The target is a bacterial KTSC domain-containing protein, and the sequence used here may be just one domain of it. The binding site spans several strands and the loops around them, and the binder is an antibody Fv. All structures and binding effects come from computer modelling rather than experiment.

Target sequence: MARKVVAQYAVFHNIGGTSSIIFYYEGGGADSVSDIPYGEAQHIIDLLRNEKPMSYDHSQKRLSTYTPEPVGEGE

Starting design: VH: EVKLEESGGGLVQPGGSMKLSCAASGFTISDHTIDWVRQSPEKGLEWVAEIWPSLAPPAIHYAESVKGRFTVSRDDSKSSVYLQMNSLRAEDTGIYYCSGGNLDYWGQGTLVTVSA VL: QVVLTQSPGIMSASPGEKVTITCSASSSVKYMYWFQQKPGTSPKLWIYSTSFLASGVPARFRGSGSGTSYSLTISRMEAEDAATYYCQQSTSSSITFGGGTKLEIK

Predicted starting complex, target first:
């Protein structure tokens, strides 16, 4: 399992139904969460707009503000 | 439990074609990036191709060494990803792995031998 | 595309010895990943995002580096650490692996 920093996202909402979100990672690759309730999607979007950096752990389906930045990467 | 299983490898002559399959269980394949990676004793691990989640128009990327000869496709109803390999060369010989979750999960691999 | 050069190609270490494997990138990358592979098995993600250990990886492993210079270090070699280690990087449309470092136990 690994957390990756989210660089971009896209939202797909079925009118009258559910939403899906794609997370595009810094350095390439992507994962999505599909068919989630509208309110949960709104919360995820709010986090992505207001918090940086965000990371996503695909195995736990967990979005977090803690990024996997290495200790000592103060270049 | 996440499982990825490659199939379709075997012996093929140079210039021939072969199609590999990657079947997934234990996760929703359409939500994840799937990569093909090959391995030979001479070159070690070599990334071949990837396909991103299917919800948006698929982003598909190829290594320069296979571009124009290999095609990735996906059938989400069968939880499967495919690698169509055409115009095969001796240097394409190796064990082909499919990997999911951006190189987090790996199958056991399927051997492709391109030999006269 | 980014070329990754690992050094050394092969090395041996005695139990308890400190081991350092290096990975040099032809242009700057933001993160480095490391895979462990034992004969007859698939590669396993070992270190992700430069310095974080994958699940189940012993605490004696450490990843470090930035820019074009990265390393995997084992503070005290164990027999079970004998394996081939590959570094890997991703750019927007390209994934490349290092040539591998075969680590043997003396």
């Amino acid at each position: 399992m690994a957390r990756k920093v989210v660089a971009q996202y896209a939202v797909f909402h079925n009118i009258g139904g559910t939403s899906s979100i794609i997370f595009y990672y810094e350095g390439g690759g992507a994962d999505s969460v599909s068919d989630i309730p509208y309110g949960e999607a709104q919360h995820i979007i709010d986090l992505l707009r207001n918090e940086k950096p965000m990371s996503y752990d695909h195995s736990q389906k967990r979005l977090s503000t803690y990024t996997p930045e290495p200790v000592g990467e103060g270049e | 439990e996440v499982k990825l299983e490659e199939s379709g490898g075997g012996l093929v002559q140079p210039g021939g074609s072969m199609k590999l399959s990657c079947a997934a269980s234990g996760f929703t394949i359409s939500d994840h990036t799937i990569d093909w990676v090959r391995q030979s004793p001479e070159k070690g691990l070599e990334w071949v191709a990837e396909i991103w989640p299917s919800l948006a128009p698929p982003a598909i990327h190829y290594a320069e060494s296979v571009k124009g000869r290999f095609t990735v496709s996906r059938d989400d109803s069968k939880s499967s990803v495919y690698l169509q390999m055409n115009s095969l060369r001796a240097e394409d010989t190796g064990i082909y792995y499919c990997s999911g979750g951006n190189l987090d999960y790996w199958g056991q691999g399927t051997l492709v031998t391109v030999s006269a | 595309q980014v070329v990754l050069t690992q050094s050394p190609g092969i090395m041996s270490a005695s139990p308890g010895e400190k081991v350092t494997i290096t990975c040099s990138a032809s242009s700057s990358v933001k993160y480095m990943y490391w895979f462990q592979q034992k004969p007859g098995t698939s590669p396993k993600l070992w270190i992700y995002s430069t310095s974080f250990l994958a699940s189940g990886v012993p605490a004696r492993f450490r990843g470090s580096g930035s820019g074009t210079s990265y390393s995997l270090t084992i503070s005290r070699m164990e027999a079970e650490d004998a394996a081939t280690y590959y570094c890997q990087q991703s750019t927007s449309s390209s994934i490349t692996f290092g040539g591998g470092t075969k680590l043997e136990i003396k």

Binder residues carry H: for the heavy chain or L: for the light chain, numbered sequentially along each, while target residues have no prefix. At the start, the heavy chain meets the strand running through A30, D31 and S32, a hydrophobic patch at F12 and I22, and the loop residue H58. The light chain faces A2, K4, E26 and the loop around P68. Each trial is compared with the reference, the best design so far.

The first trial, S to Q at position L:90, is predicted to be neutral. The serine in CDR-L3 only grazes G27, whereas the longer glutamine rests against G28. L:S92 gains a backbone hydrogen bond with G27, but H:N102 loses contact with K4. The starting design remains the reference.

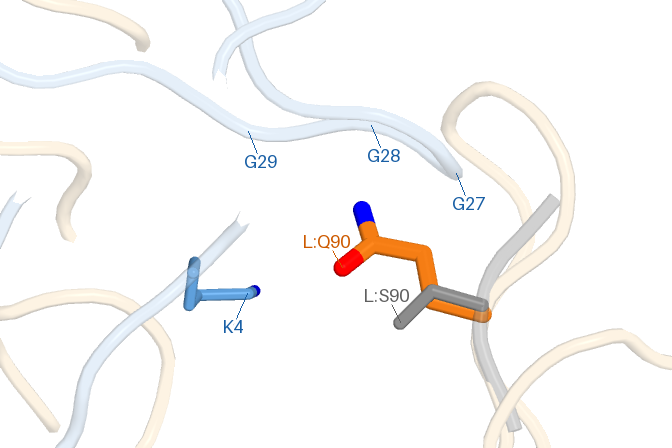
S to Q at position L:90 near K4, G27, G28 and G29, with the old side chain gray, the new one orange and target residues blue. In every panel, a dashed line is a polar contact in that particular model; the text counts only contacts that most of the models share.

With W to L at position H:52, predicted affinity rises. The CDR-H2 tryptophan covers Y24, G28, G29 and A30. Leucine retains Y24 and A30, and neighboring H:P53 now reaches I22. A smaller hydrophobic side chain may let the loop settle more closely against the strands. This design becomes the reference.

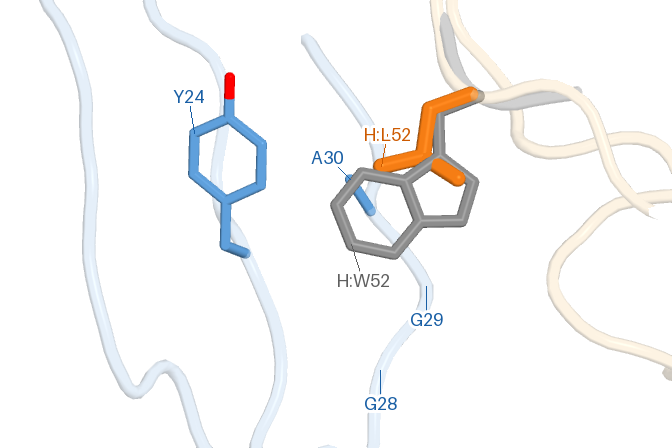
W to L at position H:52, with Y24, G28, G29 and A30.

The next trial pairs Y to L at position L:48 with S to N at position L:93, for a predicted gain. The framework tyrosine lies along M1, A2 and R3, while leucine touches only A2. In CDR-L3, asparagine turns a glancing contact into a backbone-to-backbone hydrogen bond with G27, and elsewhere H:A56 meets F12. Neither replacement can be credited alone, and both are carried forward.

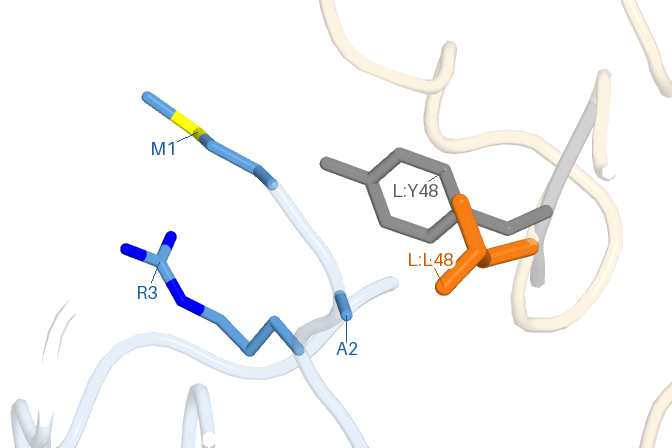
Y to L at position L:48, with M1, A2 and R3.

G to D at position H:101 is computed to be strongly unfavorable. This CDR-H3 glycine sits just within reach of D31 and H58. Aspartate makes a backbone hydrogen bond to K4, but brings its negative charge close to that of D31. Repulsion is a likely cause, perhaps with crowding, and the reference stands.

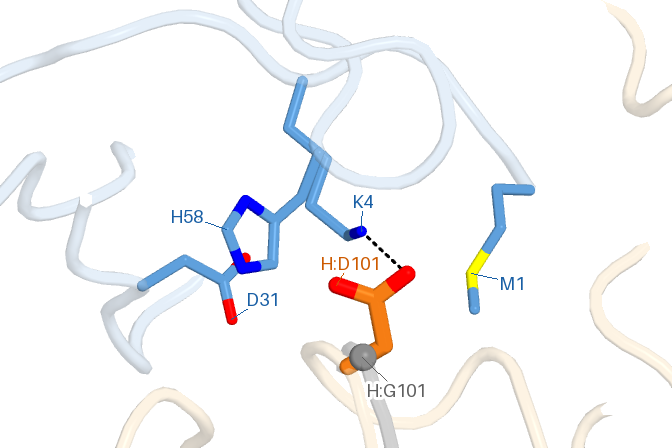
G to D at position H:101, with M1, K4, D31 and H58.

Combining G to S at position H:101 with Y to K at position L:31 gives a large predicted loss. The model cannot place this variant reliably, so its contacts are unknown. Serine adds bulk beside D31, and lysine removes a CDR-L1 ring that lies against V5 and E26. Either could be responsible, and neither is kept.

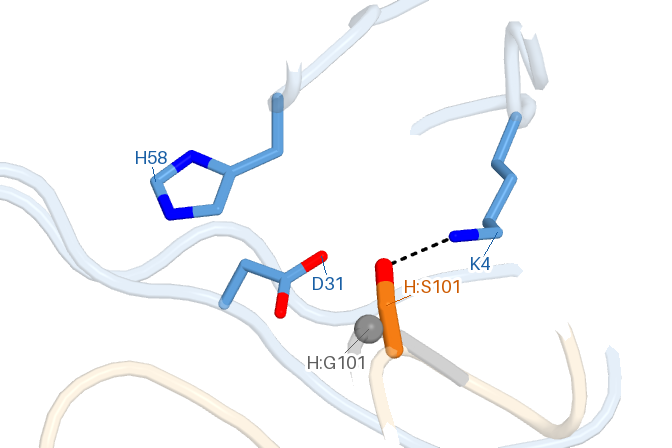
G to S at position H:101, with K4, D31 and H58.

Predicted affinity falls sharply with P to S at position H:53. Proline nestles against I22, A30 and D31, and serine exchanges all of this for a hydrogen bond to S32. That bond apparently cannot make up for the ring's nonpolar surface or its stiffening of CDR-H2. Proline stays.

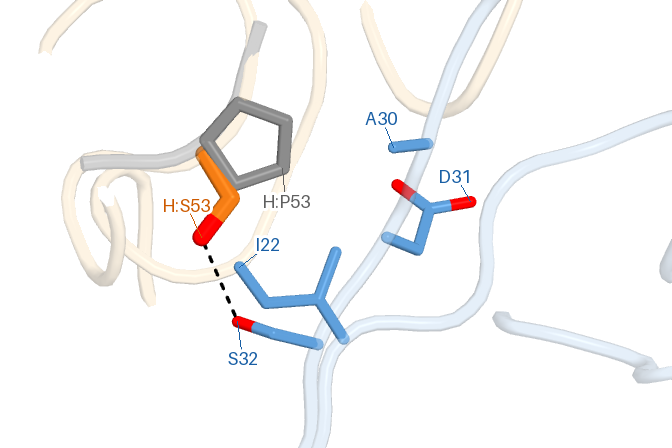
P to S at position H:53, with I22, A30, D31 and S32.

L to Y at position H:55 is predicted to be highly deleterious. Leucine fits among F12, S20, I21, I22 and S32. Tyrosine adds a hydrogen bond to S34 but gives up I21 and S32, and H:A56 parts from F12. The patch seems to suit a compact aliphatic group better than a long ring, so leucine is retained.

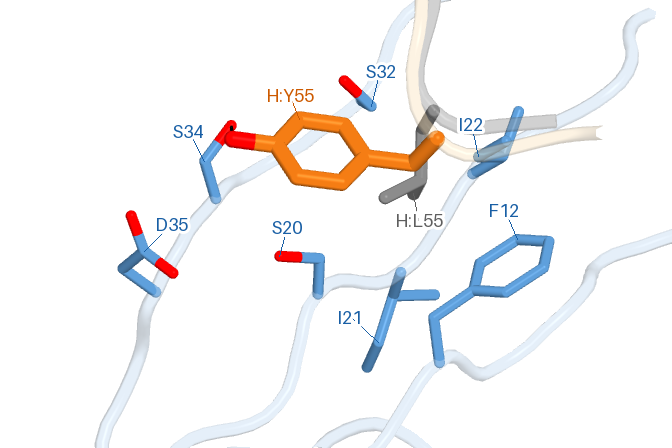
L to Y at position H:55, with F12, S20, I21, I22, S32 and S34.

For Y to Q at position H:105, the model predicts a large loss. The tyrosine at the end of CDR-H3 leans on H58, and with glutamine no dependable binding arrangement emerges. A flexible amide may be a poor substitute for ring-to-ring contact, and the replacement is dropped.

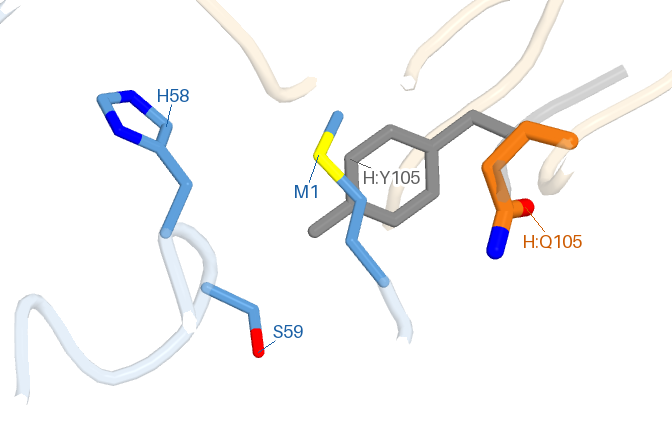
Y to Q at position H:105, with M1, H58 and S59.

One trial combines H to L at position H:32, L to H at position H:55, Y to T at position H:105 and T to M at position L:50. Predicted affinity falls steeply, and the placement of the antibody becomes uncertain. In the reference, H:H32 bonds to D31 and joins H:Y105 against H58, H:L55 occupies the hydrophobic patch, and L:T50 brushes P70. With so much disturbed, no single cause can be identified, and the set is discarded.

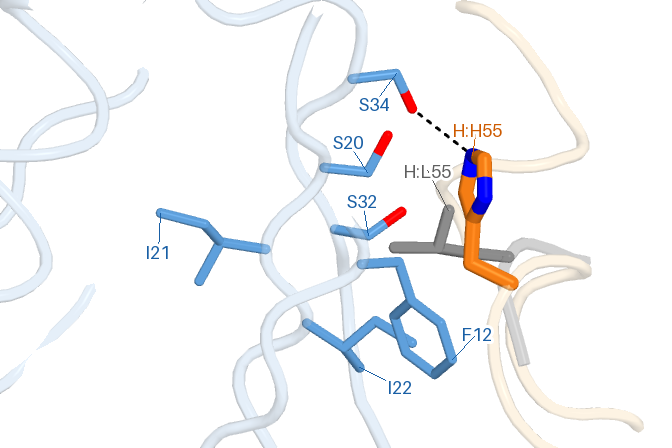
L to H at position H:55, with F12, S20, I21, I22, S32 and S34.

Y to L at position L:33 is computed to be very unfavorable. Tyrosine lies against K4, and the leucine variant yields no trustworthy model of the complex. Aromatic rings are good partners for lysine, which suggests that hydrophobicity alone is insufficient here. The reference is unchanged.

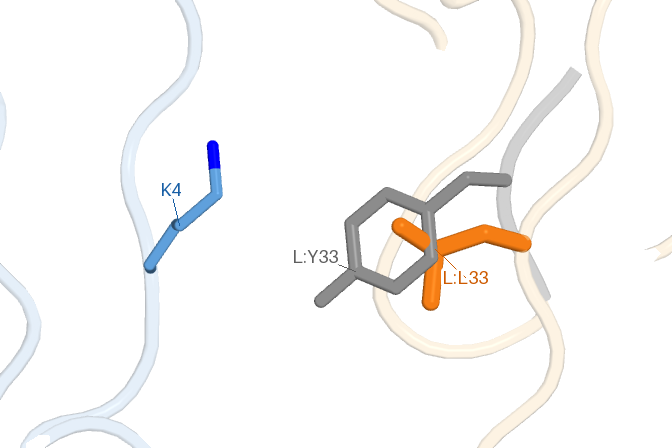
Y to L at position L:33, with K4.

S to Q at position L:90, tried on the current reference, is predicted to be beneficial. Here serine hydrogen bonds to the G27 backbone, while glutamine spreads across G27 and G28. Glycines leave their backbone exposed, so a longer side chain can lie close. The neutral result in the first trial suggests that the benefit depends on the replacements adopted since. Glutamine joins the reference.

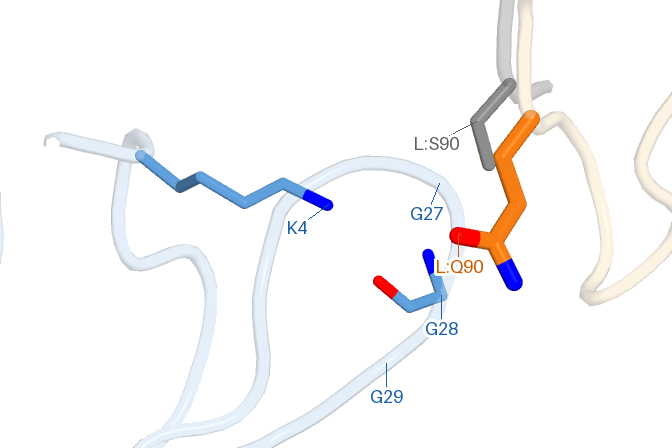
S to Q at position L:90, with K4, G27, G28 and G29.

A large predicted loss follows from L to G at position H:52, L to Y at position L:48, Q to G at position L:90 and N to S at position L:93. The antibody shifts on the target, and H:G52 and L:S93 have no lasting contact with it. L:G90 makes a backbone hydrogen bond with G28 and L:Y48 reaches R3, but H:P53 loses I22 and H:L55 loses I21 and S32. Stripping away side chains plausibly loosens the fit, although their roles cannot be separated. None of these replacements is kept.

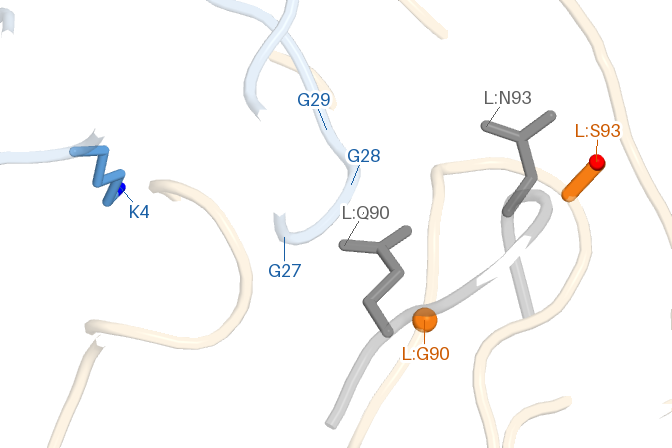
Q to G at position L:90 and N to S at position L:93, with K4, G27, G28 and G29.

Y to H at position L:33 leaves predicted affinity about the same. Histidine only skims K4, where tyrosine makes fuller contact, while L:Y31 picks up P68 and L:F52 picks up Y66. Since leucine fares much worse, a flat ring may matter more than close contact with K4. Tyrosine remains in the reference.

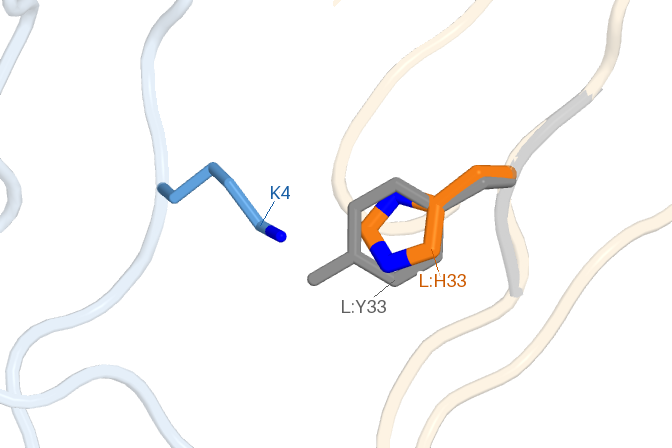
Y to H at position L:33, with K4.

Together, I to V at position H:34, N to T at position H:102, A to E at position L:54 and S to T at position L:94 are computed to be favorable. H:T102 preserves the asparagine's contacts with K4, Y25 and D31, trading a hydrogen bond to the A30 backbone for one from its own backbone to K4. L:E54, replacing an alanine that hardly reaches M1, forms a salt bridge with R3, as does H:D104. H:V34 and L:T94 stay off the target. The gain belongs to the group, which becomes the reference.

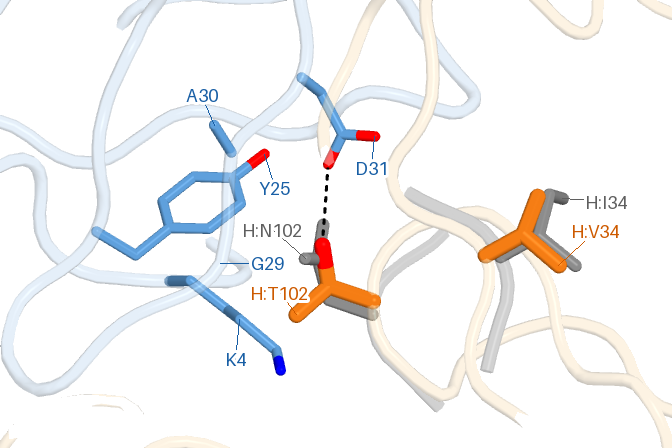
N to T at position H:102 and I to V at position H:34, with K4, Y25, G29, A30 and D31.

With V to H at position L:29, predicted affinity drops markedly. Neither residue engages the target, yet L:Y31 loses P68, L:Y33 loses K4, and the salt bridge from H:D104 to R3 disappears. The effect looks indirect, perhaps because valine supports the shape of CDR-L1. Valine is retained.

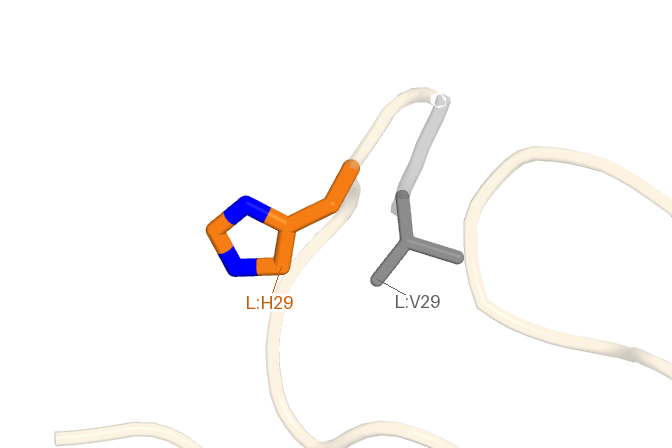
V to H at position L:29, with no target residue near enough to show.

T to E at position H:33 together with Y to W at position L:33 is predicted to be deleterious. Glutamate keeps the threonine's hydrogen bonds with A30 and adds a backbone bond to D31, and tryptophan still meets K4. However, H:T102 loses its bonds to K4 and D31. Either larger side chain might displace CDR-H3, and the pair is set aside.

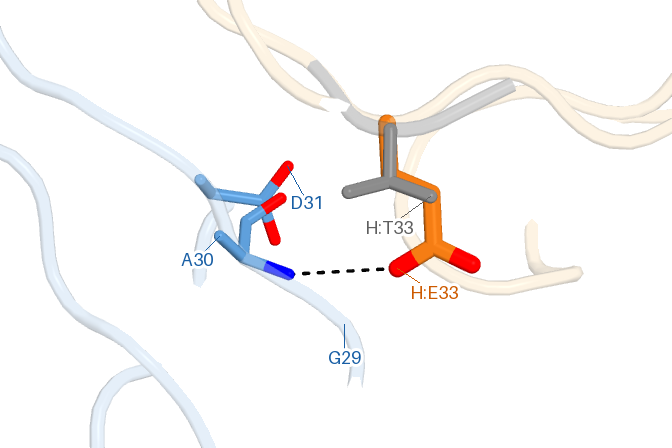
T to E at position H:33, with G29, A30 and D31.

Reverting E to A at position L:54 is predicted to be neutral. Both L:E54 and H:D104 lose their salt bridges with R3, while L:F52 gains contact with R3 and L:L48 with A2 and K4. These bridges therefore seem dispensable and are unlikely to explain the earlier group's gain by themselves. The reference keeps glutamate.

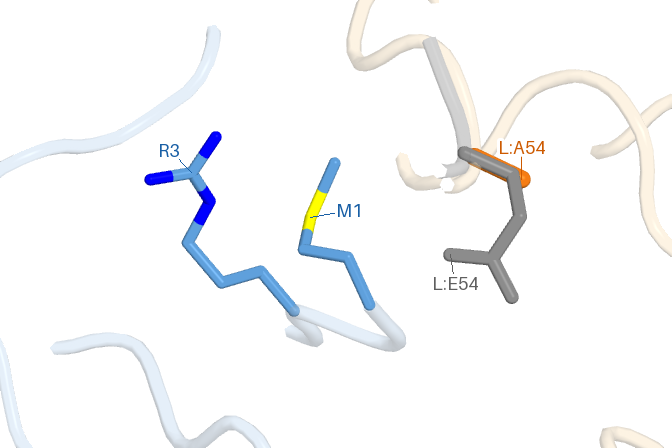
E to A at position L:54, with M1 and R3.

Combining T to A at position H:33, T to N at position H:102, E to A at position L:54 and Q to G at position L:90 brings a large predicted loss. H:A33 keeps the backbone pairing with A30 but lacks the threonine's additional hydrogen bond, and L:G90 scarcely reaches G27 and G28. H:N102 remains well connected, while H:D31 loses its bond to S34. Since the L:54 reversion alone is neutral, suspicion falls on the others, and the reference holds.

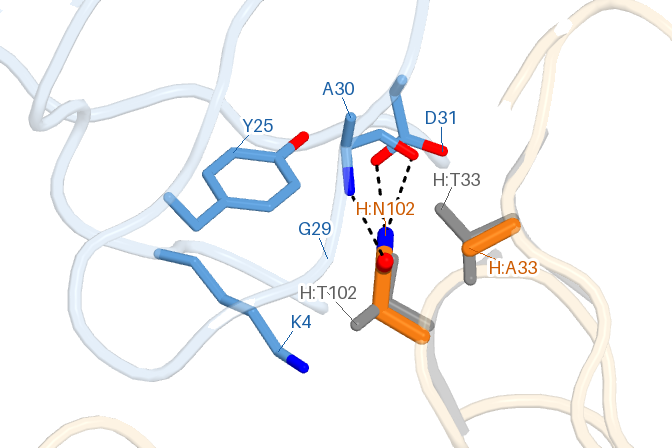
T to N at position H:102 and T to A at position H:33, with K4, Y25, G29, A30 and D31.

The best design overall is this last reference, with a confidently modelled interface and predicted binding far better than at the start. Its replacements are H:V34, H:L52, H:T102, L:L48, L:E54, L:Q90, L:N93 and L:T94.

Final design: VH: EVKLEESGGGLVQPGGSMKLSCAASGFTISDHTVDWVRQSPEKGLEWVAEILPSLAPPAIHYAESVKGRFTVSRDDSKSSVYLQMNSLRAEDTGIYYCSGGTLDYWGQGTLVTVSA VL: QVVLTQSPGIMSASPGEKVTITCSASSSVKYMYWFQQKPGTSPKLWILSTSFLESGVPARFRGSGSGTSYSLTISRMEAEDAATYYCQQQTSNTITFGGGTKLEIK

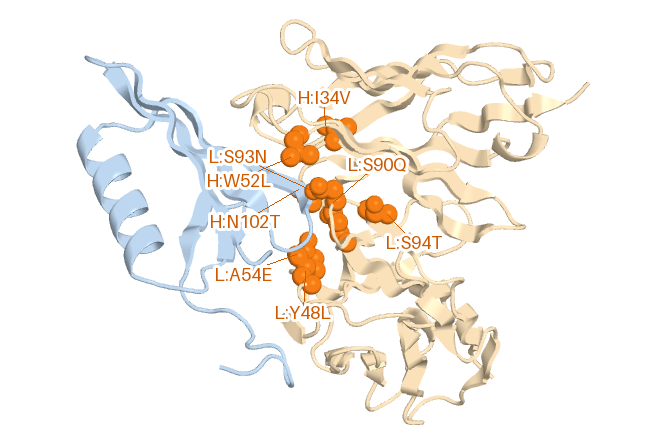
The final complex, with the target pale blue, the binder pale orange and side chains that differ from the start as orange spheres.

Against this target, the predictions favor a binder that pairs its backbone with the strand at A30 and S32, here through H:T33 and H:D31, and covers the adjoining surface with compact nonpolar side chains. That means leucine at H:52 against Y24, proline at H:53 against I22 and A30, and leucine at H:55 against F12. CDR-H3 does best with glycine at H:101, a small polar residue at H:102 that bonds to D31, and tyrosine at H:105 beside H58. In the light chain, the models favor tyrosine or histidine at L:33 near K4 and, in the improved background, glutamine at L:90 along G27 and G28, with neighboring backbone bonds to G27. Salt bridges to R3 appear optional.

The predictions argue against placing negative charge at H:101 next to D31, trading snug nonpolar contact for an extra hydrogen bond, removing the rings at H:105 and L:33, or putting a bulky polar residue at L:29, even though that position lies off the interface.